A phenylalanine on a surface loop is the most distinctive residue of this site on the YjbR protein from Allokutzneria. The binder is an antibody Fv, with residues numbered sequentially along each chain rather than by an antibody convention.

Target: MPLSSAVRQRCRAFLPPNEALHYLFPAMASADRYGGSFGVIVAVTERKVVVLACSPFSHDRPESVWAEHPRATELGPVETGAGPTITLGDLVMEFDDEYVAVVCAADAELSGDYAMPPDPLPDL

Starting binder: VH: EVQLVQSGAEVKKPGESLKISCKGSGYGFILPNAGWVRQMPGKGLEWMGIIVVESGRTRYSPSFQGQVTISADKSISTAYLQWSSLKASDTAMYYCARLVSESPDSKTLIWGQGTMVTVSS VL: DIQMTQSPSTLSASVGDRVTITCRASQSIYDGLAWYQQRPGKAPKLLIYKASSLESGVPSRFSGSGSGTEFTLTISSLQPDDFATYYCQHADADDESITFGQGTKVEIK

The predicted pose of the binder on its target:
């Protein structure tokens, strides 16, 4: 499901106020290969990758910062099988196909110099 | 396989305090939430409330607000249910359960084995 | 808040019988209904989620149907292990609450 402007605004509450938010995508996260899953929203700012944990009742409502990673952290590679997944820190995250491009764009930003070119898609 | 493992059965007197636990077990498991369900002898299932383990945020069913305390220790993936002063009417089976989202509209529960609490004079 | 009403409260049946249990929601819950089996002295066990999806490891004699406000759990041919109490359940995102039906006890005739 696409993230609404309301969801984006809720995520902003957990991020530094003047830090540019570049990428945002929802996922289902699991901390082990047999384990429980929970909703997350991953926010990629100019300086960090922030994992926001969501309400167990509503995956569009972030409630806390689960983890922060340096911006230099790669999100990929995207693994394909029953659906697209990545591993970020200790979490395995599954997300909808529509967000593969977001993950790839965030990583492509890392492979260029600090100033990304205006064409963010797809360097295939 | 992830299991919710609860603390053992308790026999208590009215007025005593009690804290029972529910631990997510499994290699590398992080417990994201834990709910509690009461089942009085011969009765149905009653939702008591839930804690989001990472944040510590709780939500109580109105019938249980102020009657019990739900808490967690995220460092050991453990949730707790606590009474400051037990009553005989607190005699029941208590289940912990983890809420799992199957879809936006469908949430299900993974259950612990239960903790029997008996309060008698 | 959403109320879940099961019927019947108690049902007497024999091995081999077809058993039908219903659950009504006070307002539409779409397909957001789960069914649990609880054998005496045991924790509830998930049978059906999303109204009609069979949980892994659950025998195919169990099936669920319905959407909106009316839901049915069916056991096509009752087995000895199926004498238990059955509960329907919904989770309300607005209230952050779980509601169970009052339960249906399936007893040996």

In the starting model this phenylalanine, target F57, lies between CDR-H2, CDR-H3 and CDR-L3, while CDR-H1 meets a second stretch of the target, from A31 to F38. Below, binder residues carry the prefix VH or VL, and residues without one belong to the target. Each mutant is built on the incumbent, the best design so far, and compared with it. All structures and changes in binding are computed predictions, and none has been confirmed by measurement.

## Mutant 1: VL S97T

Checked in silico, VL S97T looks like an upgrade. The serine, in CDR-L3, only grazes F57, and so does the threonine, so the contacts do not explain the gain. A β-branched side chain may steady the loop, but that is conjecture. The edit is carried forward.

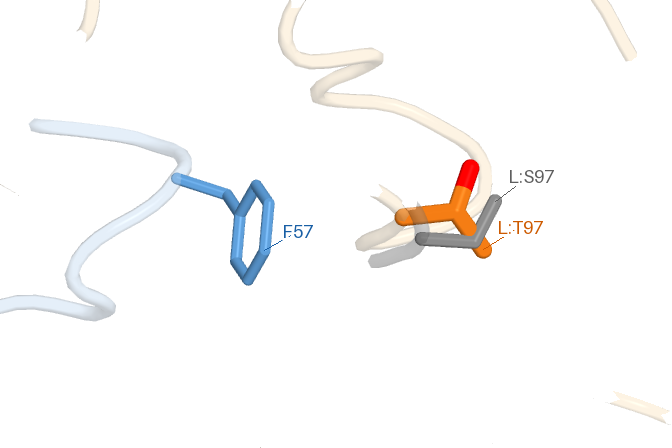
VL S97T beside target F57, with the old side chain in gray, the new one in orange and target residues in blue. Throughout, dashed lines are the polar contacts of just the one model drawn; a bond that most other predictions lack is treated as absent in the text.

## Mutant 2: VH G28L

There is reason to expect that VH G28L makes binding neither stronger nor weaker. The glycine, in CDR-H1, brushes R33, and the leucine brushes D32 instead. Nearby, the backbone of VH F29 hydrogen-bonds to D32 and VH P32 meets G36. The leucine itself apparently finds little to bury against these charged residues, and the incumbent stays.

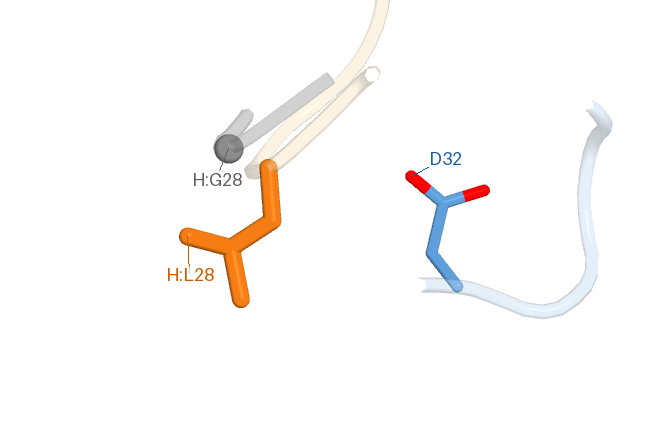
VH G28L near target D32, with the old binder laid onto the new pose.

## Mutant 3: VL A93E

Following VL A93E, the complex shows essentially unchanged predicted binding. The alanine, in CDR-L3, makes only glancing contact with F57, S58 and R61. Glutamate rests against S58 and hydrogen-bonds to it, but also brings a negative charge close to D60. The bond and the repulsion may cancel. Alanine is retained.

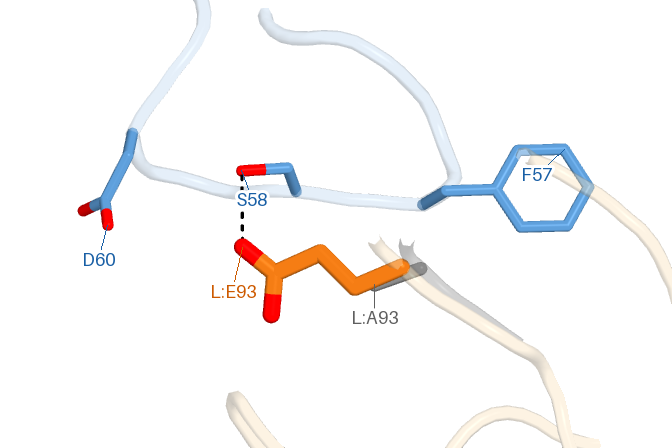
VL A93E with target F57, S58 and D60.

## Mutant 4: VH P32L

The modelled interface after VH P32L is plausibly more stable. In the incumbent, this CDR-H1 proline just reaches Y34, whereas leucine settles against the rings of F38 and W66. Backbone hydrogen bonds also appear, from VH I30 to D32 and from VH S101 to the main chain of S37.

A longer nonpolar side chain suits an aromatic patch, and removing proline frees the loop's backbone. Either effect could contribute. This mutant becomes the incumbent.

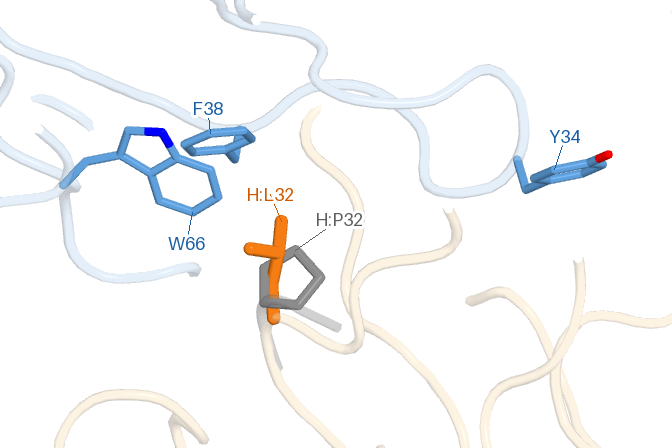
VH P32L with target Y34, F38 and W66.

## Mutant 5: VH Y27L, F29Y, R98G and VL D94N

The predicted effect of VH Y27L, VH F29Y, VH R98G and VL D94N together is severely detrimental. Beforehand, in CDR-H1, VH Y27 skims Y34 and VH F29 leans on it. VH R98, at the base of CDR-H3, lightly touches D32 and Y34 through G36, and VL D94 in CDR-L3 grazes R61.

The mutant cannot be placed reliably on the target, so its contacts are unknown. Three edits face the same target segment, and glycine could loosen CDR-H3, but no single edit can be blamed. All four are discarded.

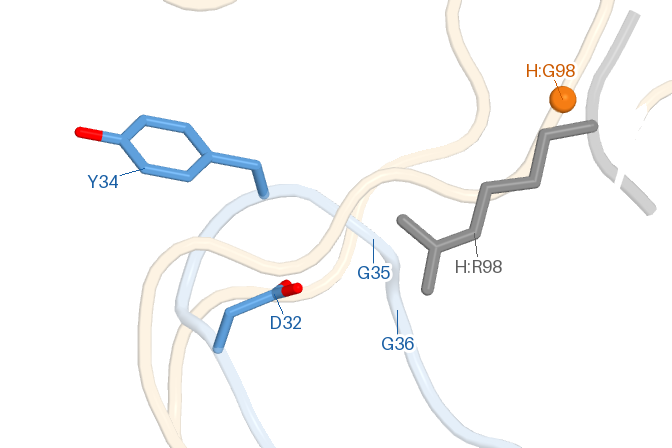
VH R98G with target D32, Y34, G35 and G36, shown by laying the mutant onto the earlier design's pose.

## Mutant 6: VH K107Y

With VH K107Y in place, the binder is predicted to underperform the incumbent. The CDR-H3 lysine lies along F57 and hydrogen-bonds to H59. Tyrosine keeps the F57 contact but bonds to the backbone of F57 and S58 instead.

Elsewhere, VH V52 gains contact with E63, but VH S101 leaves M28, and R61 loses both its hydrogen bond to the VL A93 backbone and its salt bridge to VL E96. The rigid ring may displace the target loop where a flexible chain accommodates it. Lysine stays.

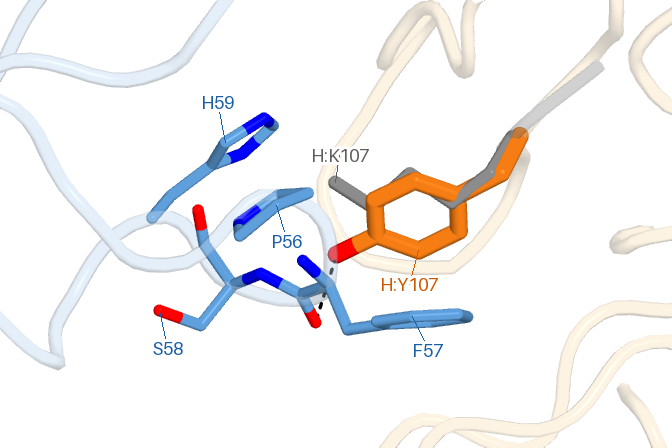
VH K107Y with target P56, F57, S58 and H59.

## Mutant 7: VH P104Y

Evaluated in silico, VH P104Y looks like an improvement. The proline, in the middle of CDR-H3, scarcely reaches H59, while tyrosine lies against both H59 and M1. Histidine and methionine are good partners for an aromatic ring, and the added buried surface probably helps.

CDR-H1 adjusts as well. VH F29 and VH I30 now rest on R33, and the VH I30 backbone trades its hydrogen bond to D32 for one to the R33 main chain. The tyrosine is carried forward.

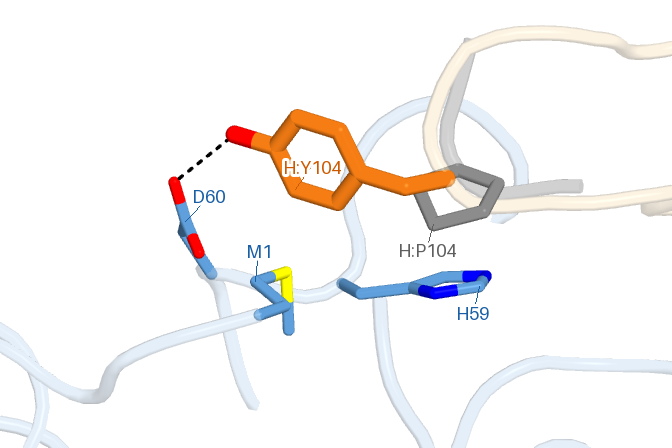
VH P104Y with target M1, H59 and D60.

## Mutant 8: VH N33Y

VH N33Y can be expected to leave binding about as strong as before. The CDR-H1 asparagine has only marginal contact with P56. Tyrosine fits against P56 and F38 and hydrogen-bonds to the backbone of C54, and VH I50 also meets P56.

However, VH R98 shifts its hydrogen bond from the backbone of Y34 to that of G35, and VH V100 loses G36. The rearrangement may offset what the ring adds, a reminder that new contacts need not bring a net gain. Asparagine is kept.

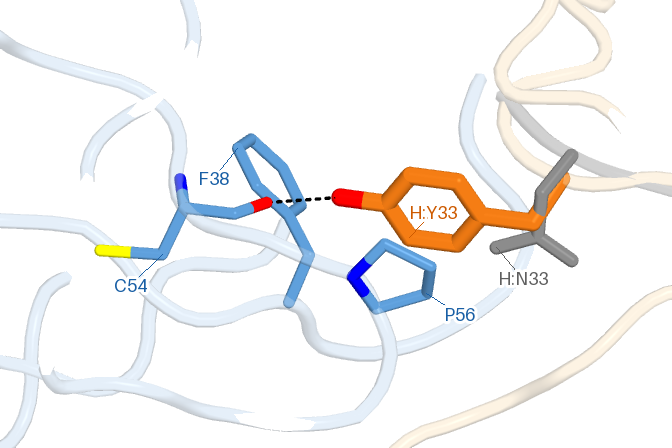
VH N33Y with target F38, C54 and P56.

## Mutant 9: VL E96L

Following VL E96L, the complex shows impaired binding in the prediction. The CDR-L3 glutamate hydrogen-bonds to S55 and flanks F57, though it sits close to the like charge of E63. Leucine removes that repulsion and touches both F57 and R61, but cannot bond to S55. The polar interaction seems to be worth more than the charge relief, and the edit is dropped.

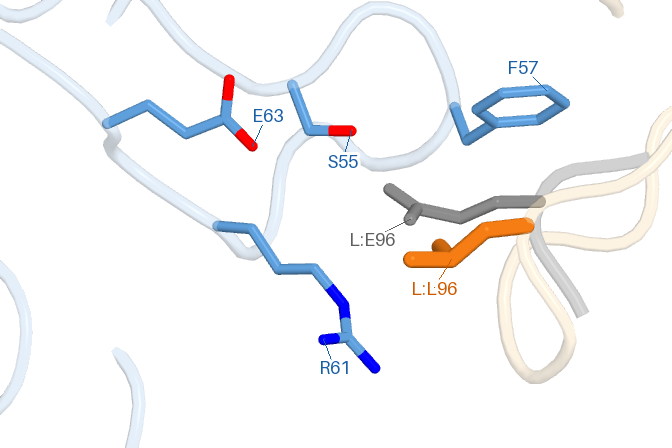
VL E96L with target S55, F57, R61 and E63.

## Mutant 10: VL E96V

After VL E96V, the modelled interface is plausibly less stable. Valine keeps only the F57 contact, again giving up the hydrogen bond to S55. Two nonpolar side chains of different size both fall short, which suggests that the missing polar group matters more than the shape. Glutamate remains.

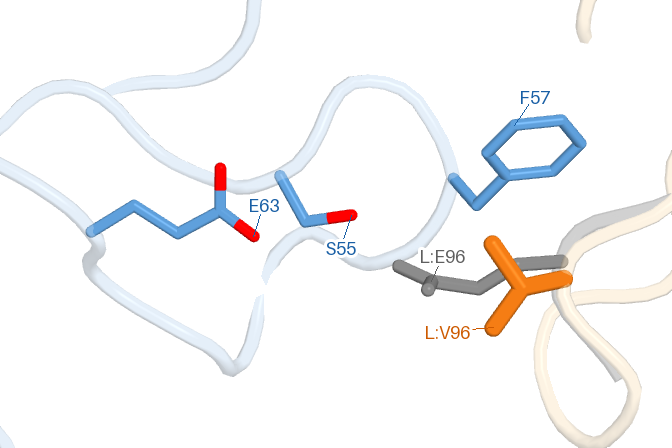
VL E96V with target S55, F57 and E63.

## Mutant 11: VH F29A

The computed effect of VH F29A on binding is neutral. The phenylalanine lies against R33 and Y34, whereas alanine forms a main-chain hydrogen bond with R33. Its CDR-H1 neighbors also engage: VH Y27 meets D32 and G35, and the VH G28 backbone bonds to that of D32. These contacts may make up for the lost ring. With no gain, the incumbent keeps phenylalanine.

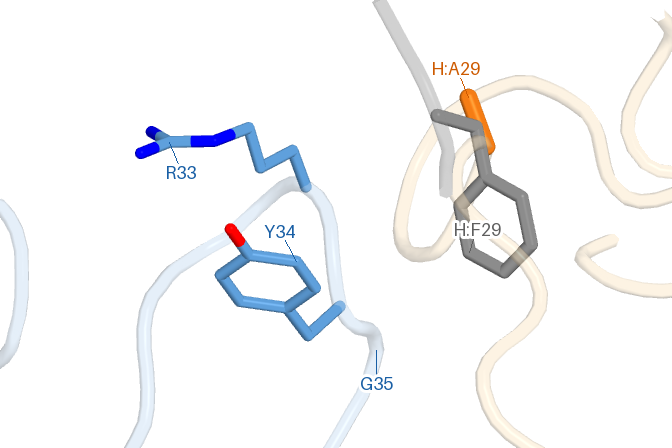
VH F29A with target R33, Y34 and G35.

## Mutant 12: VH I30T, R98K, L99I and K107R

With VH I30T, R98K, L99I and K107R in place, the binder is predicted to outperform the incumbent. In CDR-H1, VH T30 preserves the main-chain bond to R33 and the contact with Y34, though it no longer rests on R33. In CDR-H3, VH K98 bonds to the backbone of Y34 and G35, where arginine reached Y34 and G36. VH I99 covers P56 and F57 as leucine did.

VH R107 keeps the lysine's contact with F57 and adds a hydrogen bond to the P56 backbone, while VH N33 and VH I50 close in on P56. A snugger fit around this loop is a reasonable explanation, but the credit belongs to the set. All four edits are carried forward.

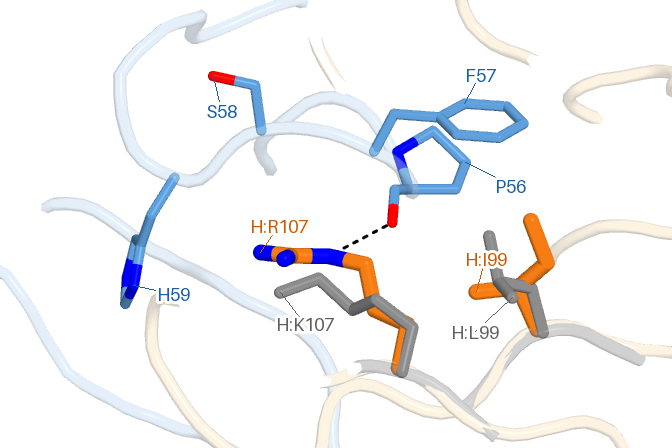
VH K107R and VH L99I with target P56, F57, S58 and H59.

## Mutant 13: VH T30I, I99L, Y104P and R107Y

Checked in silico, the combination of VH T30I, I99L, Y104P and R107Y looks like a major downgrade. VH I30 loses the threonine's hold on R33 and Y34 and merely brushes A31 and D32. VH L99 still covers P56 and F57. The incumbent's VH Y104 touches M1, H59 and D60 and hydrogen-bonds to D60, but proline makes no consistent contact. VH Y107 stays against F57, with its hydrogen bond moved from the P56 backbone to that of F57.

The loss agrees with mutants 6 and 7, although the individual shares cannot be separated. The incumbent stands.

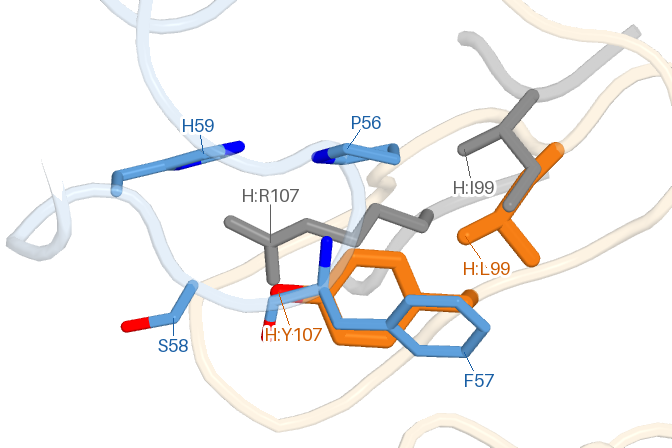
VH R107Y and VH I99L with target P56, F57, S58 and H59.

## Mutant 14: VH T30I, K98R, I99L and Y104P

There is reason to expect that VH T30I, K98R, I99L and Y104P together make binding weaker. VH I30 moves from R33 and Y34 to A31 and W66, with a backbone bond to D32. VH R98 exchanges the lysine's bonds to Y34 and G35 for a salt bridge with D32, and VH Q3 and the VH Y27 backbone pick up Y34. VH L99 keeps P56 and F57, but VH N33 and VH I50 lose P56. VH P104 gives up M1 and D60 and only grazes H59.

Retaining VH R107 is thus not enough to preserve the predicted binding. The loss is smaller than in mutant 13, but the two differ at both VH 98 and VH 107, so neither position can be singled out. These edits are discarded.

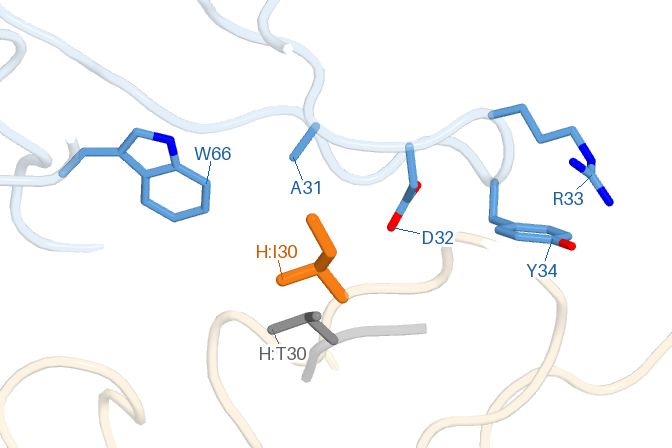
VH T30I with target A31, D32, R33, Y34 and W66.

## What the target favors

The best design is mutant 12, which carries VH I30T, P32L, R98K, L99I, P104Y and K107R, together with VL S97T. It is predicted to bind far better than the starting Fv, and its interface is modelled with confidence.

Final binder: VH: EVQLVQSGAEVKKPGESLKISCKGSGYGFTLLNAGWVRQMPGKGLEWMGIIVVESGRTRYSPSFQGQVTISADKSISTAYLQWSSLKASDTAMYYCAKIVSESYDSRTLIWGQGTMVTVSS VL: DIQMTQSPSTLSASVGDRVTITCRASQSIYDGLAWYQQRPGKAPKLLIYKASSLESGVPSRFSGSGSGTEFTLTISSLQPDDFATYYCQHADADDETITFGQGTKVEIK

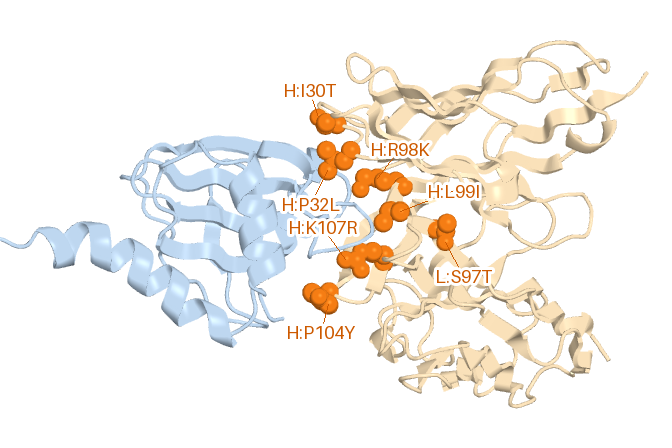
The whole final complex, with the target in pale blue, the binder in pale orange and side chains that differ from the start as orange spheres.

The predictions favor enclosing P56 and F57 with aliphatic side chains, here VH I50, V52 and I99 and VL I98, and with a long, flexible, basic residue at VH 107. On either side, they favor leucine at VH 32 against Y34, F38 and W66, and tyrosine at VH 104 against M1, H59 and D60. Threonine is preferred to serine at VL 97, for reasons the contacts leave open.

Polar groups complete the modelled interface. VL E96 bonds to S55 and pairs with R61, VH R57 pairs with E63, and VH T30, K98 and S101 hydrogen-bond to the target backbone between R33 and S37.

The predictions argue against proline at VH 32 or VH 104, tyrosine at VH 107, and nonpolar replacements for VL E96. They show no benefit from leucine at VH 28, tyrosine at VH 33 or glutamate at VL 93, and little need for the ring at VH 29. Added bulk is favored where it reaches open aromatic or nonpolar surface while leaving the surrounding polar network largely intact.